# Reading a Binder Interface, One Substitution at a Time

## The starting design

The target is a zinc finger CGNR domain-containing protein from Actinomycetes, and the sequence here may be only one domain of it. The binder is a small helical protein of 69 residues.

Target sequence: MDFSFLAGNLALDFVATVASRDSVAEEKLRAPADLHDWIAMAGIVDEAPTVTARGLTDALELREAAYTAVRAHAEGGTPSASERAVLNRFAAHPEPVPSIDADGLRRRGDLGAVLSALARAALAALSDPRVRFCDGEDCTRPYIDTSRAHNRRWCGMAGCGDRAKSAAYRARVRTTHTP

Starting binder sequence: NDEDFYNDPSLFAFLSGYLALKGVSKEETKEIIEKLREGKNTEIFVELYEAYSSGNKDAFKKAVEKLLQ

A model of the two together, with the target as the first chain:
Amino acid sequence: MDFSFLAGNLALDFVATVASRDSVAEEKLRAPADLHDWIAMAGIVDEAPTVTARGLTDALELREAAYTAVRAHAEGGTPSASERAVLNRFAAHPEPVPSIDADGLRRRGDLGAVLSALARAALAALSDPRVRFCDGEDCTRPYIDTSRAHNRRWCGMAGCGDRAKSAAYRARVRTTHTP
Amino acid sequence: NDEDFYNDPSLFAFLSGYLALKGVSKEETKEIIEKLREGKNTEIFVELYEAYSSGNKDAFKKAVEKLLQ
């Protein structure tokens, strides 16, 4: 259970494969097999493709361009020319191809197709005003705030909201914000 | 403030993954990044930053080789 899919957008889940970027910068994709397993869990394709060392390096390049671009967007800015070039380059590759056979609908693609799908998800996030970054201490995870009041402040990871909720409860002398 | 000068989260995330691919442990990676954030390898930090920002993969590889010597 090393990977979480809580962001509401797969590119945002992808950039979260580094934890605590402002401190320890904990890399969760340490080998090609880790990216393979992440892709299998993400469900972009039915069978995760073979990942080479070069393929992992390309994925990391995309991930960091997506992270920086999305953070700039959430802060009211725009992606740099360098970030746009990386995102556009990966997005230009064809996406995974749907097909149907006797066992049902299938979605197939190589690593380039998977990275294209992730780049295109990042581009979608760059036009989404609901993108936010977690208010949790030492957290650098983004997410799509789909809450009715537009007031979701934490990414949903364990611990990212607990301290703030406890303080707010004590201050209000009312029930907690949990439904 | 000298910590702010050398603090580039995206560079460090990329470097962390690159070091992992090269077999560097999590513990050694944390120490390397901490020293870079503290300005203790200024010349190498600039090489890493410039190579990363320009997408110069060969220069990045060479800077990492110096870092691991």
């Amino acid at each position: 259970m090393d990977f979480s899919f809580l962001a509401g957008n797969l590119a945002l889940d992808f950039v979260a494969t580094v934890a605590s970027r402002d401190s320890v910068a904990e890399e969760k994709l340490r080998a090609p097999a880790d990216l393979h397993d992440w892709i299998a869990m993400a469900g972009i394709v039915d069978e995760a493709p073979t990942v080479t060392a070069r393929g992992l390096t390309d994925a990391l390049e995309l991930r960091e361009a997506a992270y920086t671009a999305v953070r700039a967007h959430a802060e009211g800015g725009t992606p740099s020319a360098s970030e746009r070039a990386v995102l556009n380059r990966f997005a230009a590759h064809p996406e995974p191809v749907p097909s149907i056979d006797a066992d049902g609908l299938r979605r197939r693609g190589d690593l380039g197709a998977v990275l294209s799908a992730l780049a295109r998800a990042a581009l979608a996030a760059l036009s989404d005003p609901r993108v936010r970054f977690c208010d949790g201490e030492d957290c650098t995870r983004p997410y799509i705030d789909t809450s009715r009041a537009h007031n979701r402040r934490w990414c949903g990871m364990a611990g990212c909201g607990d301290r703030a909720k406890s303080a707010a409860y004590r201050a209000r002398v009312r029930t907690t914000h949990t439904p | 403030n000298d910590e702010d000068f050398y603090n580039d989260p995206s560079l460090f995330a990329f470097l962390s993954g690159y070091l992992a691919l090269k077999g560097v442990s999590k513990e050694e990676t944390k120490e390397i990044i901490e020293k870079l954030r503290e300005g203790k390898n200024t010349e190498i930090f600039v090489e890493l930053y410039e190579a990363y920002s320009s997408g110069n993969k060969d220069a990045f590889k060479k800077a990492v080789e110096k870092l691991l010597q």

All structures here are computed models, and the binding outcomes are likewise computational estimates based on predicted interface scores; nothing has been measured.

In the model, the binder's helix 2 lies against two parts of the target: a loop running from Val18 to Arg30, and helical residues from Arg54 to Thr68. Binder Pro9, Ala13, Phe14, Ala20 and Leu21 pack there, while binder Ser10 hydrogen-bonds to target Glu64 and Thr68. The side chain of binder Ser16 hydrogen-bonds to the backbone of target Ala25. On helix 3, binder Lys26 pairs with target Glu26, and binder Arg37 grips the backbone of target Arg21, Asp22 and Ser23. On helix 5, binder Lys57 forms a salt bridge with target Glu61, though target Arg54, of like charge, is close by.

## A13K/F14M/S53Q

Problem: Two neighbors in helix 2 change, Ala13 to lysine and Phe14 to methionine, along with Ser53 in helix 4, which becomes glutamine. Does the trio improve the starting design?

Solution: The predicted effect is negative, and the starting design stays the running best. There, Ala13 packs on target Val18 and Glu64, Phe14 packs on target Leu60 and Glu61, and Ser53 has no steady contact. The variant gives no pose reliable enough to read new contacts from. Perhaps the longer lysine crowds a spot that suits alanine, but the three substitutions cannot be separated.

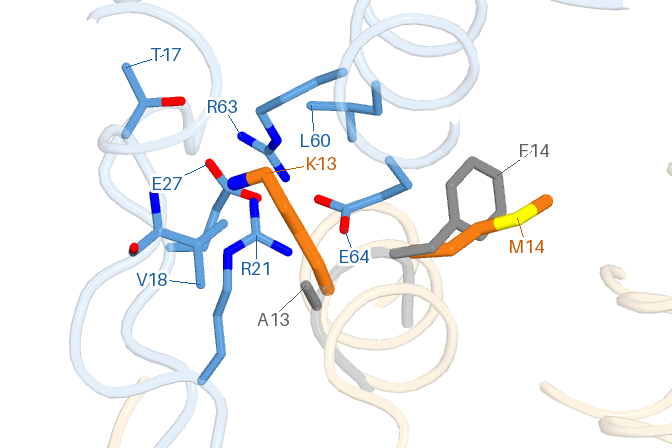
Close-up of A13K and F14M laid onto the earlier design's pose, with the old side chains gray, the new ones orange and target residues including Val18, Leu60 and Glu64 blue. Here and below, any dashes link polar atoms that lie close in one sampled model; the text counts only contacts that most of the models share.

## S16Y

Problem: Ser16, in the middle of helix 2, becomes tyrosine. What does a large aromatic ring do here?

Solution: The modelled interaction gets weaker, so Ser16 is kept. Serine's side chain hydrogen-bonds to the backbone of target Ala25. With tyrosine, the model no longer settles on a trustworthy arrangement. A likely reason is size: the ring is far bulkier than the small polar group it replaces.

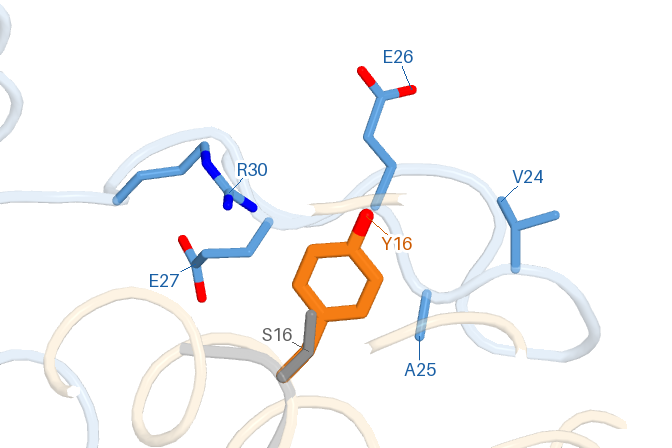
Close-up of S16Y laid onto the earlier design's pose, with target Ala25, Glu26 and Arg30 among the residues drawn.

## R37K

Problem: Arg37, in helix 3, becomes lysine. The positive charge stays; is that enough?

Solution: This substitution is computed to be unfavorable, and arginine remains. Arg37 hydrogen-bonds to the backbone of target Arg21, Asp22 and Ser23 and also packs on Ser23. No dependable pose shows what lysine does instead. Charge alone seems not to suffice; arginine's larger group, able to form more hydrogen bonds, may matter.

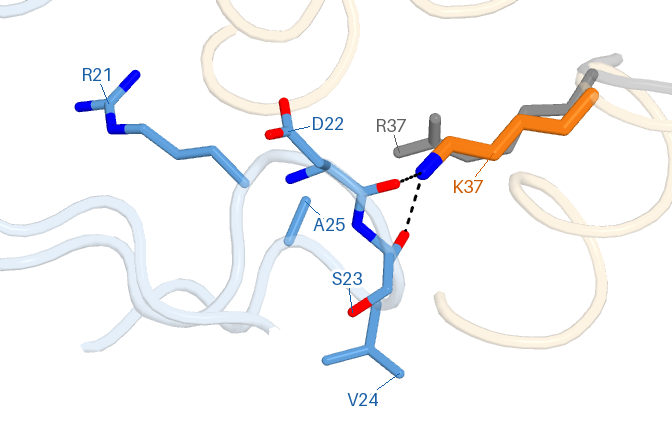
Close-up of R37K, with target Arg21, Asp22 and Ser23 among the residues drawn.

## S10A

Problem: Ser10, near the start of helix 2, becomes alanine, losing its hydroxyl. Is that hydroxyl worth having?

Solution: Predicted affinity is lower, and the running best is unchanged. Ser10 hydrogen-bonds to target Glu64 and Thr68, which alanine's side chain cannot do. That loss plausibly explains the drop, although the variant's own pose is too uncertain to inspect.

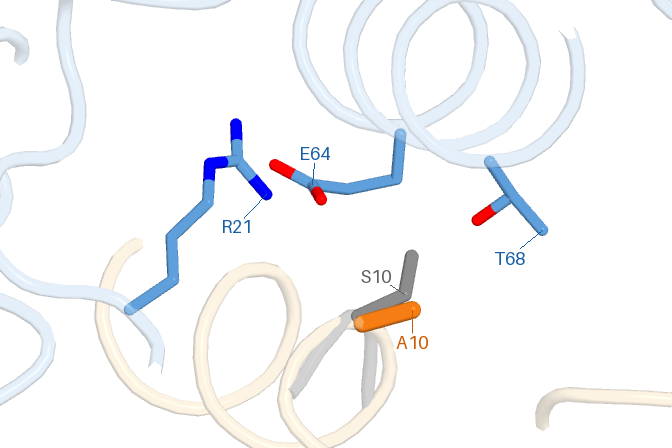
Close-up of S10A laid onto the earlier design's pose, with target Arg21, Glu64 and Thr68 drawn.

## A20L

Problem: Ala20, further along helix 2, becomes leucine. Does extra greasy surface help?

Solution: No; the predicted effect is negative and alanine stays. Ala20 packs on target Arg30. Leucine may be too large for this spot, but the model offers no clear view of it in place.

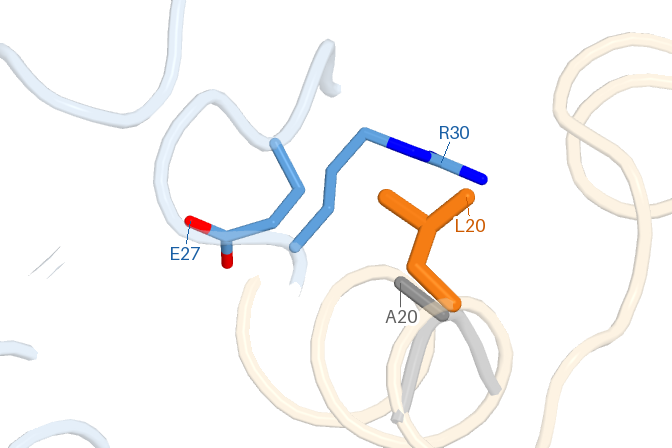
Close-up of A20L laid onto the earlier design's pose, with target Glu27 and Arg30 drawn.

## I33M

Problem: Ile33, in helix 3, becomes methionine, one hydrophobic side chain for another. Can so mild a swap matter?

Solution: The variant is computed to be unfavorable, so isoleucine is retained. Ile33 only grazes target Ser23, Val24 and Ala25, and methionine's contacts cannot be read with confidence. These slight contacts do not explain the result.

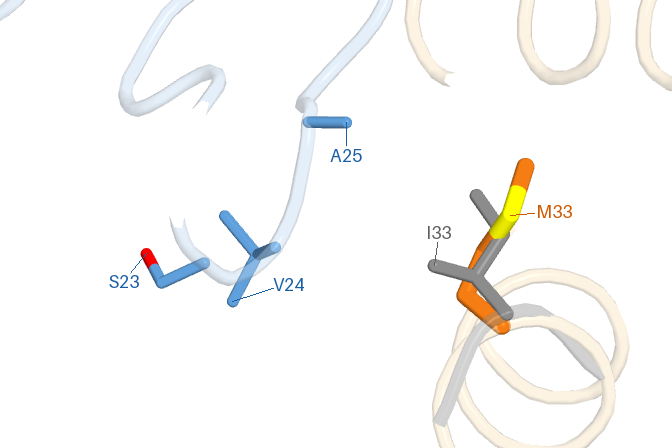
Close-up of I33M laid onto the earlier design's pose, with target Ser23, Val24 and Ala25 drawn.

## Y18Q

Problem: Tyr18, in helix 2, becomes glutamine, trading an aromatic ring for a polar amide. Which suits the target better?

Solution: The modelled interaction gets much stronger, and this variant becomes the running best. Tyr18 makes only marginal contact with target Leu60, whereas Gln18 hydrogen-bonds to target Thr57. Nearby, binder Leu21 now packs on target Leu56 rather than Ala53. The gain probably owes something to a polar side chain meeting a polar neighbor.

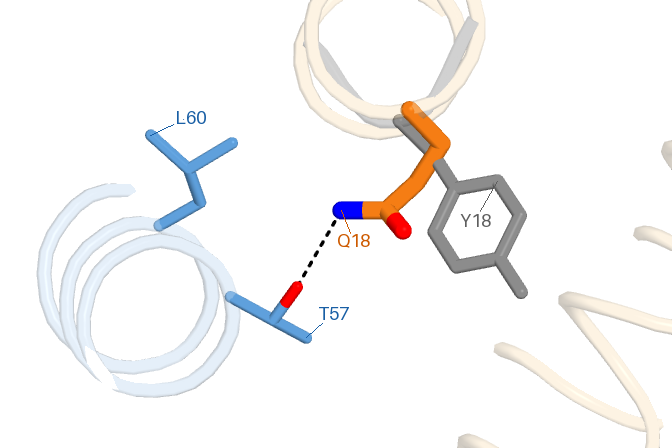
Close-up of Y18Q, with target Thr57 and Leu60 drawn.

## A13I/Q18L/A20L

Problem: Three helix 2 positions turn greasier together: Ala13 to isoleucine, Gln18 to leucine and Ala20 to leucine. Does a more hydrophobic face pay off?

Solution: The predicted effect is strongly negative, and none of the three is carried forward. In the running best, Ala13 packs on target Val18, Gln18 hydrogen-bonds to target Thr57 and Ala20 packs on target Arg30. Leucine's side chain cannot make the Thr57 hydrogen bond, which may contribute, but the blame cannot be divided, and the variant's pose is unreliable.

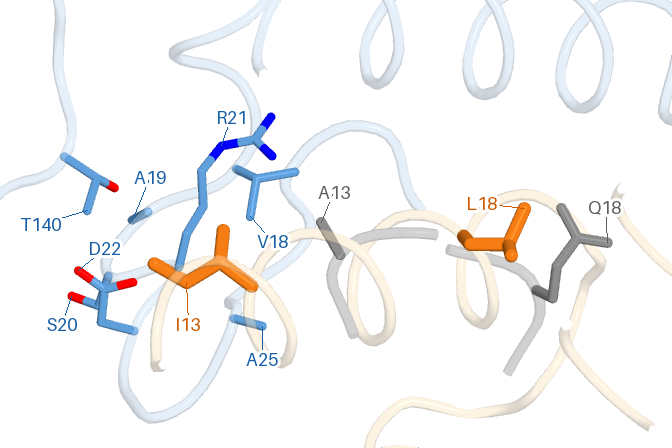
Close-up of A13I and Q18L laid onto the earlier design's pose, with target Val18, Arg21 and Ala25 among the residues drawn.

## K26P

Problem: Lys26, in helix 3, becomes proline. Can the interface do without this lysine?

Solution: Predicted affinity is far lower, so lysine stays. Lys26 forms a salt bridge with target Glu26 and packs on target Arg30. Proline has no charge to offer Glu26, a probable part of the loss, and no credible pose shows a replacement contact.

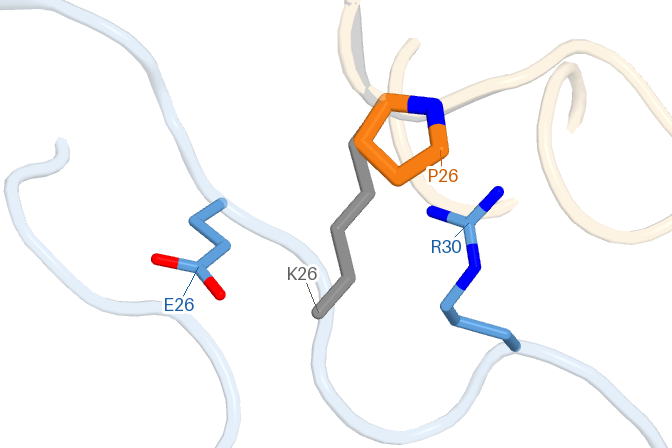
Close-up of K26P laid onto the earlier design's pose, with target Glu26 and Arg30 drawn.

## K57R

Problem: Lys57, in helix 5, becomes arginine, again keeping the positive charge. Does the change of shape matter?

Solution: The substitution is computed to be favorable, and Arg57 joins the running best. Both side chains form salt bridges with target Asp58 and Glu61, pack on Thr57 and sit near the like-charged Arg54. Packing on Glu61 gives way to packing on Asp58, and binder Phe14 newly packs on Thr57. Arginine's broader charged group may suit this acidic patch, though the contacts change too little to settle the point.

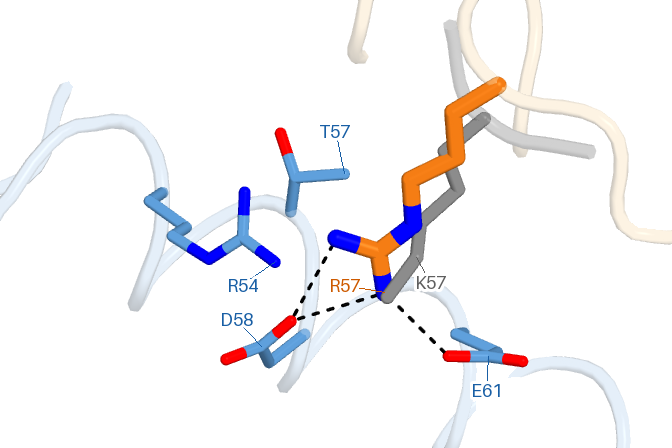
Close-up of K57R, with target Arg54, Thr57, Asp58 and Glu61 drawn.

## A13G

Problem: Ala13 becomes glycine, which has no side chain beyond a hydrogen. Is smaller better here?

Solution: The modelled interaction gets much weaker, and alanine is kept. Ala13's packing on target Val18 disappears, as does binder Ser10's packing on target Glu64. Glycine's backbone does gain a hydrogen bond to target Arg63, but this evidently does not compensate in the prediction. Losing even a small side chain seems costly.

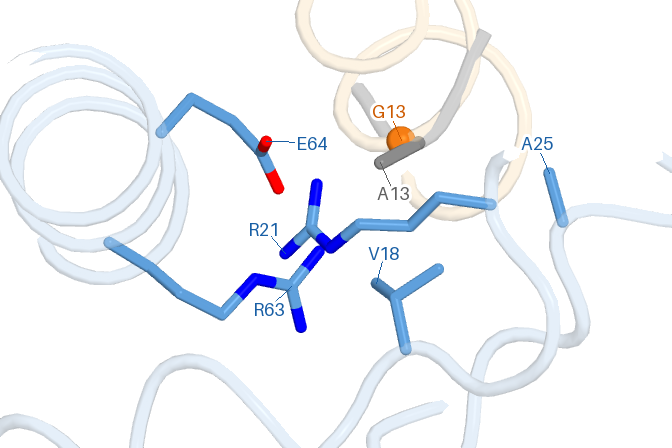
Close-up of A13G, with target Val18, Arg63 and Glu64 among the residues drawn.

## F12W/A20L/R57D

Problem: Phe12 and Ala20, both in helix 2, become tryptophan and leucine, while Arg57 in helix 5 becomes aspartate. How does the running best take this mixture?

Solution: Badly, by the prediction: the effect is strongly negative, and all three are dropped. Phe12 merely skims target Ala25, Ala20 packs on target Arg30, and Arg57 forms salt bridges with target Asp58 and Glu61. Aspartate would set negative charge against those acids, a likely contributor, but the combination hides each substitution's share and yields no firm pose.

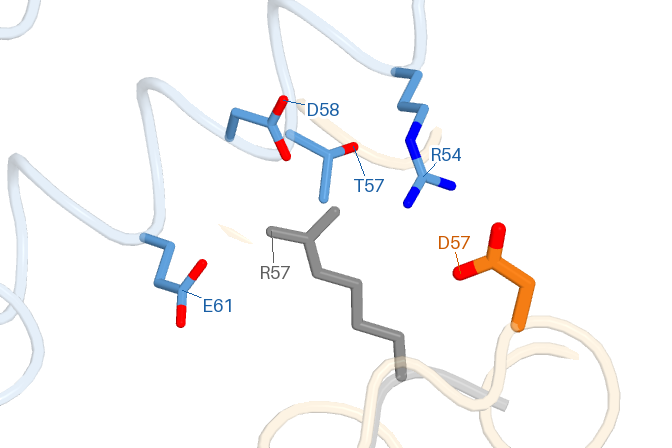
Close-up of R57D laid onto the earlier design's pose, with target Arg54, Thr57, Asp58 and Glu61 drawn.

## F14L/V24A/R37L

Problem: Phe14 in helix 2 becomes leucine, Val24 in the following loop becomes alanine, and Arg37 in helix 3 becomes leucine. Can these positions be simplified?

Solution: The trio is computed to be highly unfavorable, and the running best stands. Phe14 packs on target Thr57 and Leu60; Val24's backbone hydrogen-bonds to target Arg30; Arg37 hydrogen-bonds to the backbone of target Arg21 and Ser23 and packs on Asp22 and Ser23. Leucine at 37 cannot hydrogen-bond through its side chain, which may weigh heavily, but no single change can be held responsible. The variant's new contacts remain unclear.

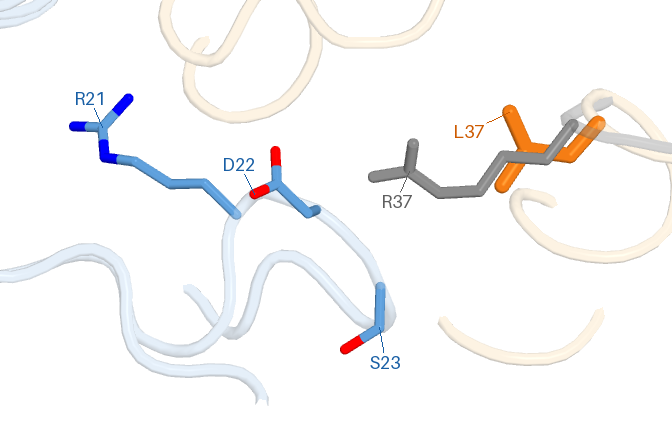
Close-up of R37L laid onto the earlier design's pose, with target Arg21, Asp22 and Ser23 drawn.

## K26P, with Arg57 present

Problem: Proline returns at position 26, now in a binder carrying Gln18 and Arg57. Does the new background make it tolerable?

Solution: Predicted affinity again falls sharply, and Lys26 remains. In this background the lysine is modelled packing on target Arg30, without a listed salt bridge to Glu26. Proline's shorter side chain may reach the target less well, but its pose is too doubtful to confirm that.

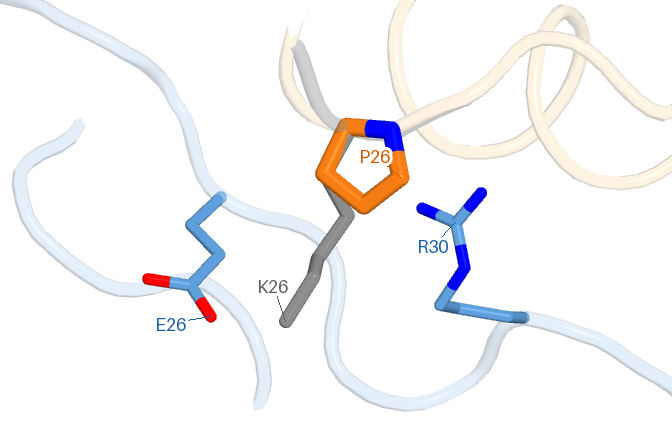
Close-up of K26P laid onto the earlier design's pose, with target Glu26 and Arg30 drawn.

## S10A/F14Y/E34K

Problem: Ser10 becomes alanine once more, now with Phe14 to tyrosine in the same helix and Glu34 to lysine in helix 3. What happens when they come together?

Solution: The predicted effect is positive, and the variant becomes the running best. Ala10 loses Ser10's hydrogen bonds and only brushes target Glu64 and Thr68. Tyr14 keeps its packing on target Leu60 but not on Thr57. Position 34 has no steady contact before or after. Elsewhere, binder Ala13 gains packing on Glu64, while Arg57 loses packing on Asp58. These mixed contacts do not explain the gain, and the credit cannot be assigned.

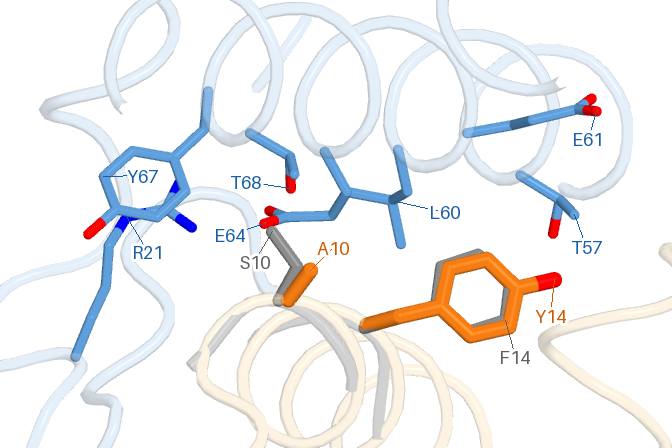
Close-up of F14Y and S10A, with target Thr57, Leu60, Glu64 and Thr68 among the residues drawn.

## K26P, with Ala10, Tyr14 and Lys34 present

Problem: The same proline is placed in the newest background. Does it fare any differently?

Solution: It does not: the modelled interaction is much weaker, and lysine is kept. Here Lys26 is again seen pairing with target Glu26 and packing on Arg30. Losing the positive charge fits the drop, though proline's own contacts stay unresolved.

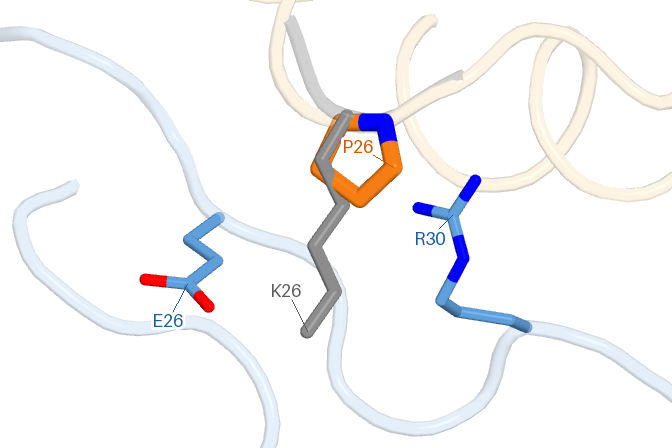
Close-up of K26P laid onto the earlier design's pose, with target Glu26 and Arg30 drawn.

## The final design

The overall best is the S10A/F14Y/E34K variant, which also carries Y18Q and K57R. Its predicted affinity is far higher than the starting design's, and its modelled interface is confident.

Final binder sequence: NDEDFYNDPALFAYLSGQLALKGVSKEETKEIIKKLREGKNTEIFVELYEAYSSGNRDAFKKAVEKLLQ

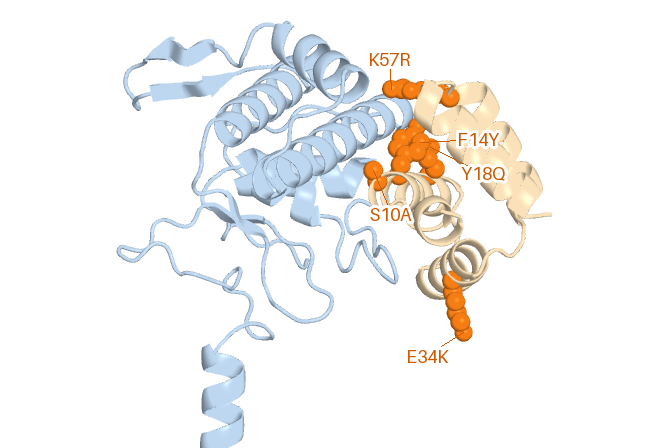
The whole final complex, with the target pale blue, the binder pale orange and the side chains that differ from the start shown as orange spheres.

## What this target wants from a binder

The predictions favor a closely fitted helix 2. Position 13 does best with alanine: glycine alone is much worse, and larger residues appear only in losing combinations. Position 20 also favors alanine over leucine, and position 16 favors small, polar serine over tyrosine. At position 18, glutamine beats tyrosine, apparently helped by its hydrogen bond to target Thr57. An aromatic residue at 14 is consistent with every trial, but that position is never tested alone. Position 10 stays open: alanine hurts by itself yet belongs to a winning trio.

Around this helix, positive charge matters. Position 57 faces target Asp58 and Glu61, and arginine is predicted to serve better than lysine there; aspartate appears only in a losing mixture. Position 37 favors arginine, which holds the backbone of the target's loop near Arg21 and Ser23. Position 26 favors lysine, near target Glu26 and Arg30. Proline fails there in every background tried, though the trials cannot separate losing lysine from introducing proline, a residue that often disrupts helices.

What to avoid, then, is bulk where helix 2 sits close, loss of the positive charges that meet the target's acids, and the assumption that more hydrophobic surface means stronger predicted binding.